# Designing a minibinder against a Hymenobacter PorT family protein

The target is a PorT family protein from Hymenobacter.

Target sequence: MKKITLLFLGLLAAELGYAQTTEVSLHLTSGLSNFRGKNATETTAIMVPDNEAVPPYKYLYTLMDVPYAADPFGKKLGVSYGAAAQVQHVTARHLVFGAQGGYEVLRSRTPIFVVFDKHDFGLSAKGHATLANSFINLHPFVGYRLTRGPLDYDLTVGPEIGLLQRSHETAEATLTDFKDAAYTTDLERSQRKVDVRARLNATVYYHRLGFSLGYSLGLSKYRPDYASSSEQLYSQVFRTGISYRIGV

Starting binder: MEKEIDIKLNDEDLKGKAKLDGDNIILKLYSDDGDVELKLVKDNGYSMYDKDDNSYPIPKKNFEKLKKAAE

Structure prediction before any mutation:
């Protein structure tokens, strides 16, 4: 009796170990994102265009004509979120490969310590600028699955291509000496439409439910090159997520 | 080719020279205190750069008005 049961369980385990399966899953993610590199900033200012400034600043402000953060590409982490769908195949040798596609809002923050208003005089302030970049993400991946009891542990890696849909700056700062005086920004920013990243994920599944940790390292320059210089500004994303495997 | 421009933007008269460089504009605005040199770039958005490579946002409407004046 026991020897026949162990043989049967052994044969079932072998069949499961060699089986190739296809899994479809839905993912909800949250995370923290920022910018890295030489041109990522720790602090910034709100600039209020002064239409009464003297040349040459008068012409700059005439062309800009809205308040803006001097540098919105901050090192401070912002809260990010998204949703995705995934298809993956698990081979008999426990290799995992597939692709994820989804929509994600990557947010980063830059502390504001000063406002420059009409008199070019720095006014001490406190606040944050937030840059919210909305992406459609495409992430093919390969990896390995370790199964222990009811748990599947996946480690996956692959490229990620972010297709920018919107780049939106908002900022708010309050003057330290005049607490009723608040300054805001609200504008669309320009930046590169395609963000190329390397992405690593670790996921644990219990039956249909999954929990993931992820990291994306931006590899492409985030702002477009201009003719005479080069910038070192790259995205960085830390993710956590929950997922649901359909038909498992 | 450089082209003389004389346009009004946000109640301000802008006089200078503009040269198209593909989708970009090389802009030199006349001033009593010296000319202001800017490179206006259209690359997935609208930006302008000064001679020290400082970057500033520019509204699309203002960029396109300058481009039209330079054509």
């Amino acid at each position: 009796m026991k020897k026949i049961t162990l043989l049967f369980l052994g044969l079932l385990a072998a069949e499961l170990g060699y089986a190739q399966t296809t899994e479809v899953s839905l993912h909800l993610t949250s995370g923290l994102s920022n910018f890295r590199g030489k041109n990522a900033t720790e602090t910034t200012a709100i600039m209020v265009p002064d239409n009464e400034a003297v040349p040459p600043y008068k012409y700059l402000y005439t062309l800009m004509d809205v308040p803006y953060a001097a540098d919105p590409f901050g090192k401070k982490l912002g809260v990010s979120y998204g949703a995705a769908a995934q298809v993956q195949h698990v081979t008999a040798r426990h290799l995992v490969f597939g692709a994820q596609g989804g929509y994600e809002v990557l947010r980063s923050r830059t502390p504001i310590f000063v406002v420059f208003d009409k008199h070019d005089f720095g006014l001490s302030a406190k606040g944050h600028a937030t840059l919210a970049n909305s992406f459609i993400n495409l992430h093919p991946f390969v990896g390995y699955r370790l199964t222990r009891g009811p748990l599947d542990y996946d480690l996956t890696v692959g490229p990620e291509i972010g297709l920018l849909q919107r780049s939106h700056e908002t900022a708010e700062a309050t003057l330290t000496d005049f607490k009723d005086a608040a300054y805001t920004t609200d504008l669309e920013r320009s930046q590169r439409k395609v963000d190329v990243r390397a992405r690593l994920n670790a996921t644990v599944y219990y039956h249909r439910l999954g929990f993931s940790l992820g990291y994306s390292l931006g590899l492409s320059k985030y702002r477009p090159d201009y003719a005479s210089s080069s910038e070192q500004l790259y995205s960085q994303v830390f993710r956590t997520g929950i997922s649901y495997r359909i038909g498992v | 080719m450089e082209k003389e421009i004389d346009i009004k933007l946000n109640d301000e008269d802008l006089k200078g020279k503009a040269k198209l460089d593909g989708d970009n504009i090389i802009l030199k605005l006349y001033s009593d205190d010296g000319d202001v040199e800017l490179k206006l770039v259209k690359d997935n958005g609208y930006s302008m750069y000064d001679k020290d490579d400082n970057s500033y946002p520019i509204p699309k409407k203002n960029f396109e008005k300058l481009k039209k004046a330079a054509e």

The structures here are models, so every effect on binding is a prediction rather than a measurement.

## L38K

Binder L38, on the fourth strand, rests against target L60. Lysine here is predicted to be deleterious. The model cannot place the variant reliably, probably because a charge suits this hydrophobic contact poorly.

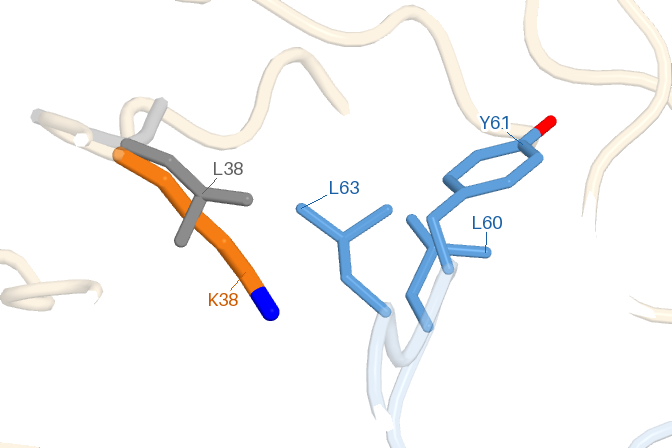
L38K near target L60, Y61 and L63, with the old side chain gray, the new one orange and target residues blue. Only one of the repeated predictions is pictured each time, with dashes for its possible hydrogen bonds; the text follows the consensus of the predictions, so the two can differ.

## G45N and P59I

In the binder's loops, G45 grazes target S190 and P59 lies against target M64. With both substituted, predicted affinity falls. The pose is uncertain, and neither substitution can be blamed separately.

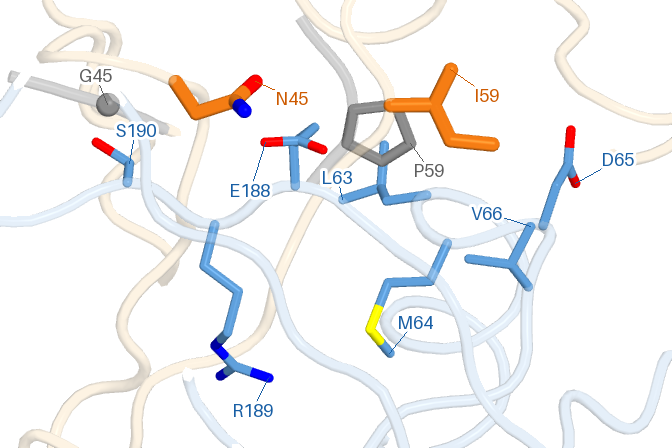
P59I and G45N with target L63 to V66 and E188 to S190.

## G45L

Leucine alone replaces the binder glycine beside target S190. The modelled interaction gets weaker, with no dependable pose. A branched, greasy side chain may fit badly in these largely polar surroundings.

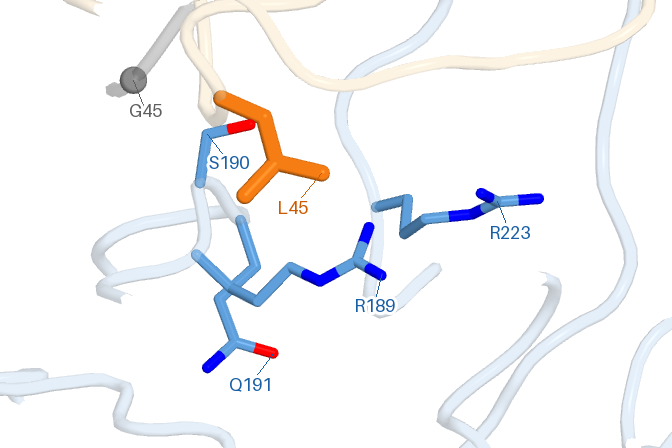
G45L laid onto the earlier pose, near target R189, S190, Q191 and R223.

## P59V and L66Y

Binder P59 touches target M64, while L66, in the binder's helix, just reaches target L63. The pair gives a predicted loss. No trustworthy complex emerges; losing proline's rigidity or crowding in a tyrosine could each be responsible.

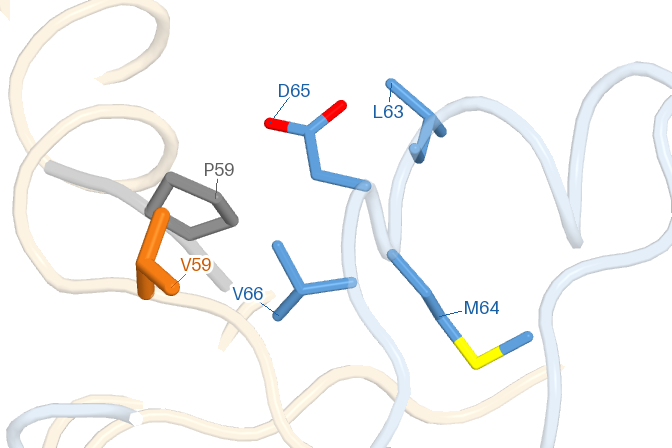
P59V beside target L63, M64, D65 and V66.

## L14N and P57M

Binder L14, on the second strand, contacts target Y59 and T62; binder P57, on the sixth, contacts target Y68 and L187. This variant is less likely to bind, by the model. Its placement is unresolved. Asparagine plausibly weakens the hydrophobic contact with target Y59, though the two effects cannot be separated.

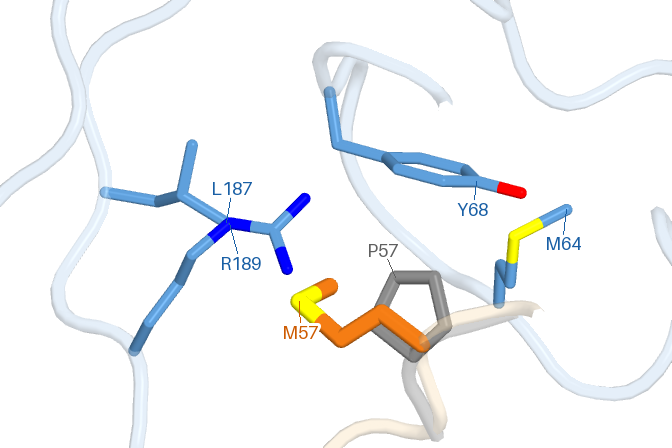
P57M among target M64, Y68, L187 and R189.

## E12L

Binder E12 forms a salt bridge with target K58 and also touches target T62. Leucine is predicted to be about neutral. It lies against target K58, Y59 and T62, so nonpolar contact may make up for the lost charge pair. The starting sequence remains the working design.

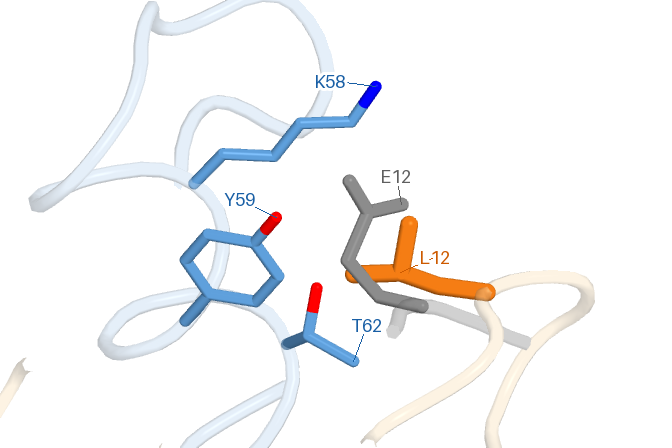
E12L with target K58, Y59 and T62.

## D43N and N44A

In one binder loop, D43 touches target P224, and N44 skims target L164, S190, Q191 and K193. Together the substitutions are predicted to be beneficial, and this becomes the working design.

Binder N43 hydrogen-bonds to the backbone of target Q191 and leans on target K193. Binder A44 meets target L164 and R166 and makes a main-chain hydrogen bond with target S167. The loop seems to settle more closely, though either substitution could be the cause.

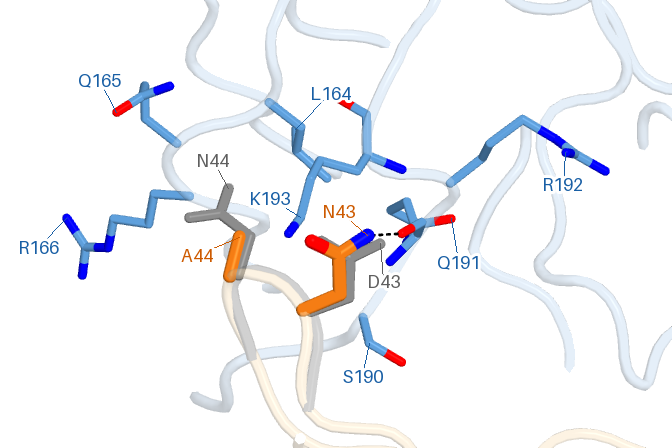
N44A and D43N near target L164 to R166 and S190 to K193, with the old binder laid onto the new pose.

## N10K, A44D and P57M

Binder N10, in a loop, hydrogen-bonds to target D65 and the backbone of target T62. Binder A44 sits by target L164 to S167, and P57 against target Y68 and L187. Predicted affinity rises, and all three substitutions enter the working design.

Binder K10 makes a salt bridge with target D65, D44 makes one with target R223, and M57 keeps proline's partners. Binder Y46 now reaches target S190, while L9 and M48 lose some contact. Charge pairing is a plausible contributor, but the credit cannot be divided. The earlier loss with P57M may therefore have come from L14N.

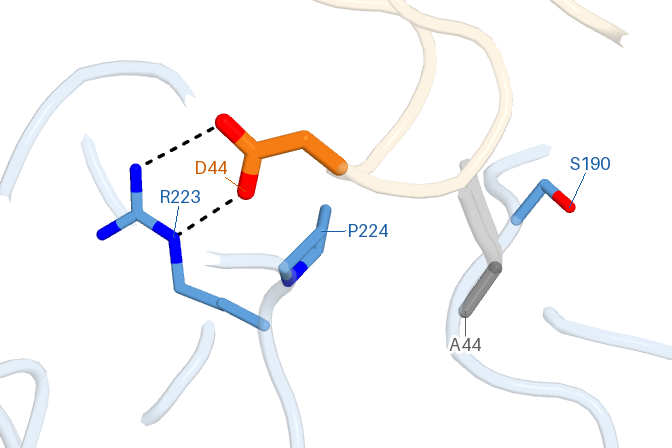
A44D near target S190, R223 and P224, with the old binder laid onto the new pose.

## K10T, L14F and K61H

Binder K10 and the helix residue K61 both form salt bridges with target D65, and binder L14 lies against target Y59 and L63. The result is a large predicted loss, without a credible pose. Removing the lysines around the aspartate is a likely cost, though phenylalanine's bulk may matter too.

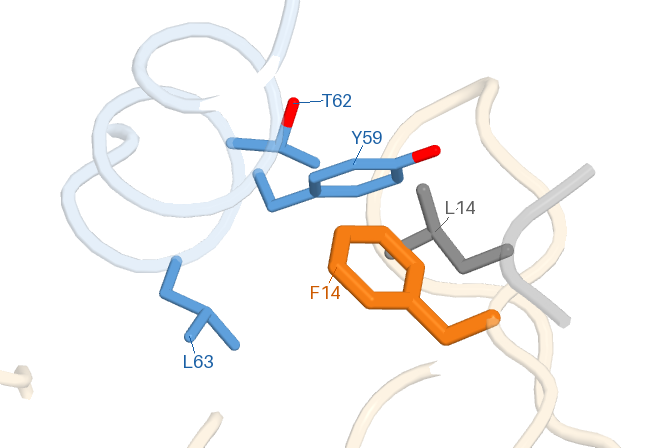
L14F beside target Y59, T62 and L63.

## D44Q and M57V

Binder D44 pairs with target R223 and touches P224; binder M57 covers target Y68 and L187. The modelled interaction gets much weaker.

Binder Q44 hydrogen-bonds along target S190 to R192 but loses the salt bridge. Binder V57 touches target L187 and R189 and no longer meets Y68, perhaps because it is too short. Either loss could outweigh the new bonds.

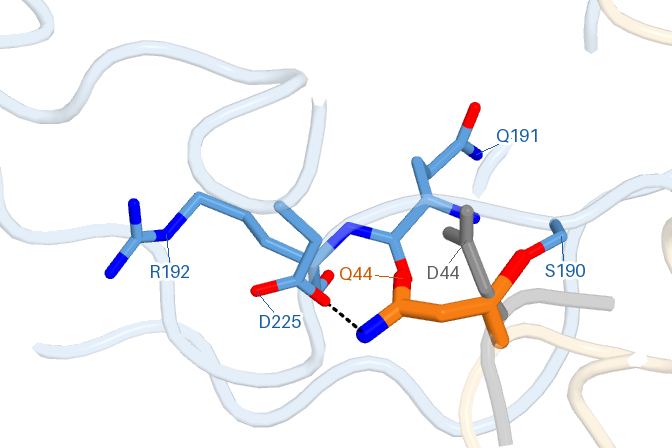
D44Q near target S190, Q191, R192 and D225, with the old binder laid onto the new pose.

## G34H

Binder G34, in a loop, only brushes target P56. With histidine the design is more likely to bind, by the model, and H34 joins the working design. The ring rests on target P56, and binder M48 gains contact with target L60 and M64. The added surface may explain the gain.

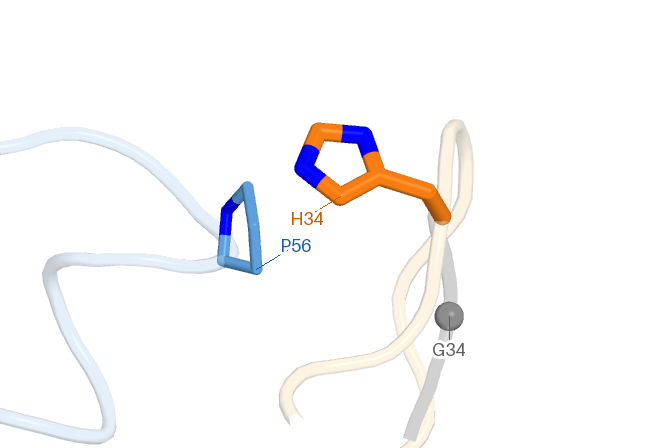
G34H beside target P56.

## H34G and G45Q

This variant removes the binder histidine lying on target P56 and replaces binder G45, at the edge of target S190. It brings a predicted gain and becomes the working design.

Binder Q45 lightly touches target F73, R189, S190, Q191 and R223, while binder D44 now lies along target Q191 and R192, with a main-chain hydrogen bond to Q191. Only G45Q distinguishes this sequence from the design before G34H, so glutamine earns the credit over that design. Longer and more polar than leucine, it may help seat the loop.

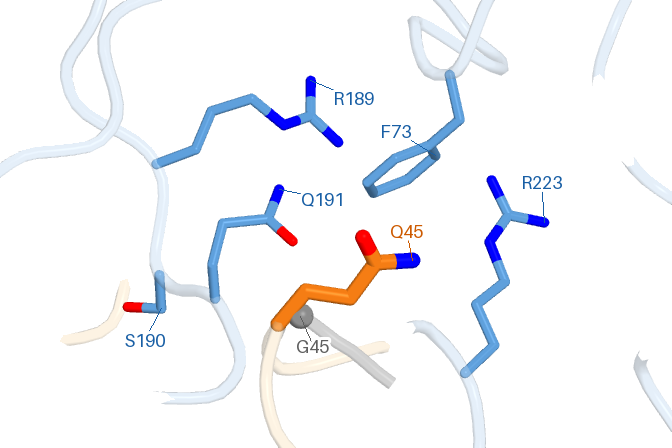
G45Q among target F73, R189, S190, Q191 and R223.

## P59F

Binder P59, just before the helix, contacts target M64 and D65. Phenylalanine is predicted to be strongly deleterious, and the model finds no convincing placement. Isoleucine and valine also appeared here in weaker variants, albeit with other substitutions, which suggests that proline's compact, rigid shape matters.

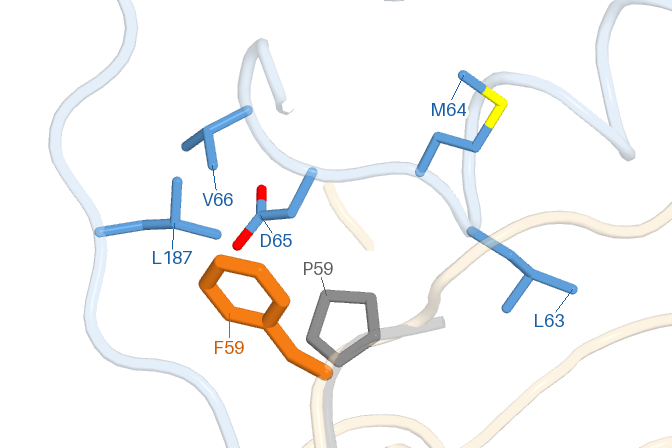
P59F near target L63 to V66 and L187.

## M57P

Binder M57 contacts target Y68 and L187, and its backbone hydrogen-bonds to Y68. On restoring proline, predicted affinity falls sharply and the pose becomes unreliable. Proline has no backbone NH and less reach, either of which could matter in the present arrangement, even though the starting design accommodated it.

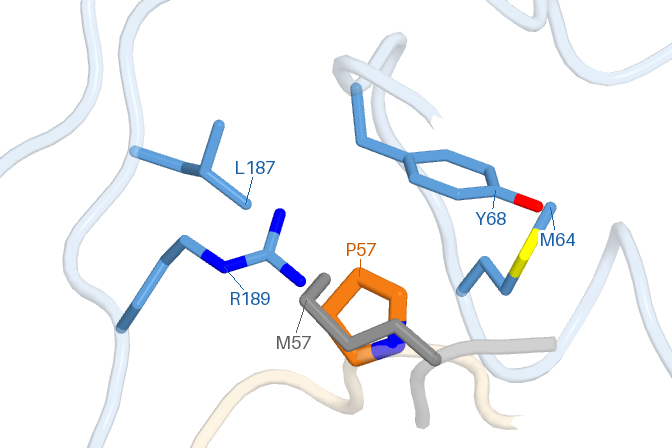
M57P among target M64, Y68, L187 and R189.

## L9Y

Binder L9, on the first strand, is again touching target T62 and L63 in the working design. Tyrosine makes the variant far less likely to bind, by the model. No clear pose results; the larger, partly polar side chain may not fit where leucine does.

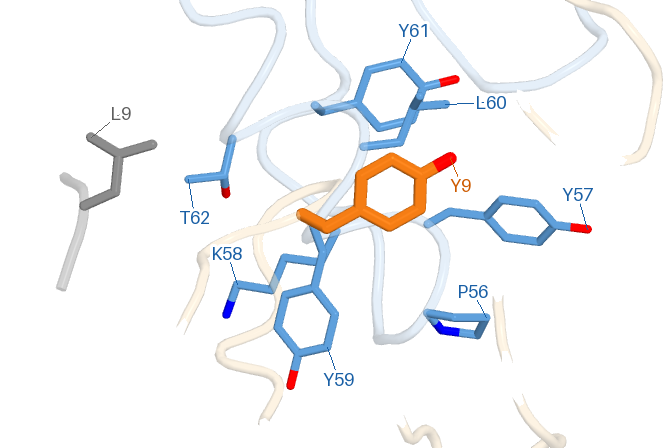
L9Y laid onto the earlier pose, beside target P56 to T62.

## L9P and Q45K

Binder L9 lies against target T62 and L63, and binder Q45 skirts target F73, R189 to Q191 and R223. The modelled interaction becomes far weaker, leaving the placement in doubt. Proline could disrupt the strand, and lysine could be repelled by the target arginines, but neither is tested alone.

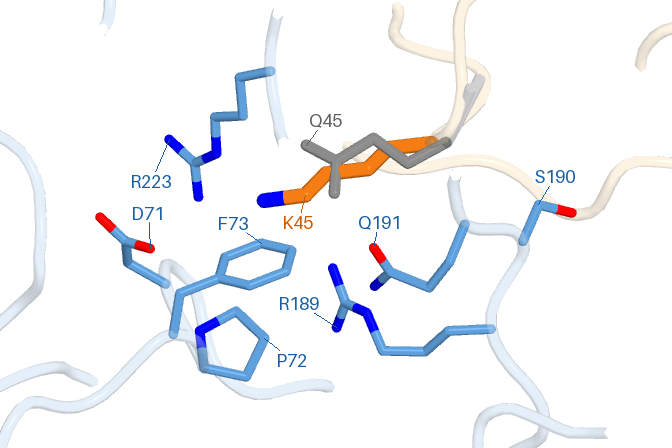
Q45K laid onto the earlier pose, near target D71 to F73, R189 to Q191 and R223.

## What this target wants from a binder

The best design is the variant made by H34G and G45Q. It differs from the start by N10K, D43N, N44D, G45Q and P57M, and is predicted to bind far better, with a confidently modelled interface.

Final binder: MEKEIDIKLKDEDLKGKAKLDGDNIILKLYSDDGDVELKLVKNDQYSMYDKDDNSYMIPKKNFEKLKKAAE

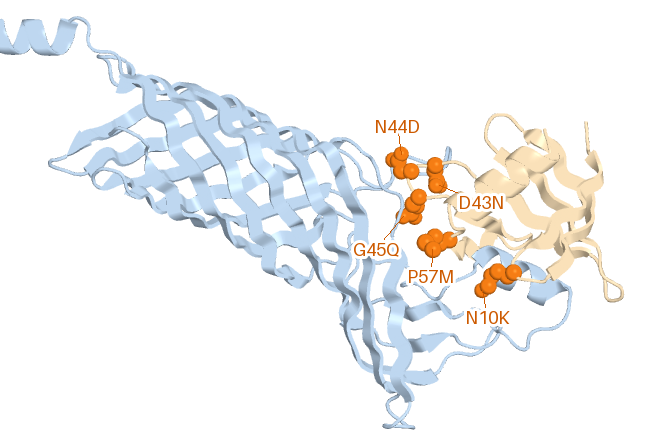
The final complex, with the target pale blue, the binder pale orange and side chains that differ from the start as orange spheres.

The predictions favor hydrophobic cover for the target's helical stretch from P56 to M64, especially Y59, L60 and L63. Binder L9, L14, L29, V36, L38, M48, Y56, I58 and L66 supply it. Beside this patch, they favor lysines at binder 10 and 61 pairing with target D65, proline at 59, and methionine at 57 reaching target Y68 and L187. Binder position 12 accepts glutamate or leucine.

The binder loop at 43 to 45 does best in the models with polar residues. In the final complex, N43 hydrogen-bonds to target D225, D44 meets target Q191 through its backbone rather than pairing with R223, and Q45 makes only light contact.

Judged by single substitutions, the things to avoid in the binder are lysine at 38, bulky aromatics at 9 and 59, leucine at 45, and a return to proline at 57.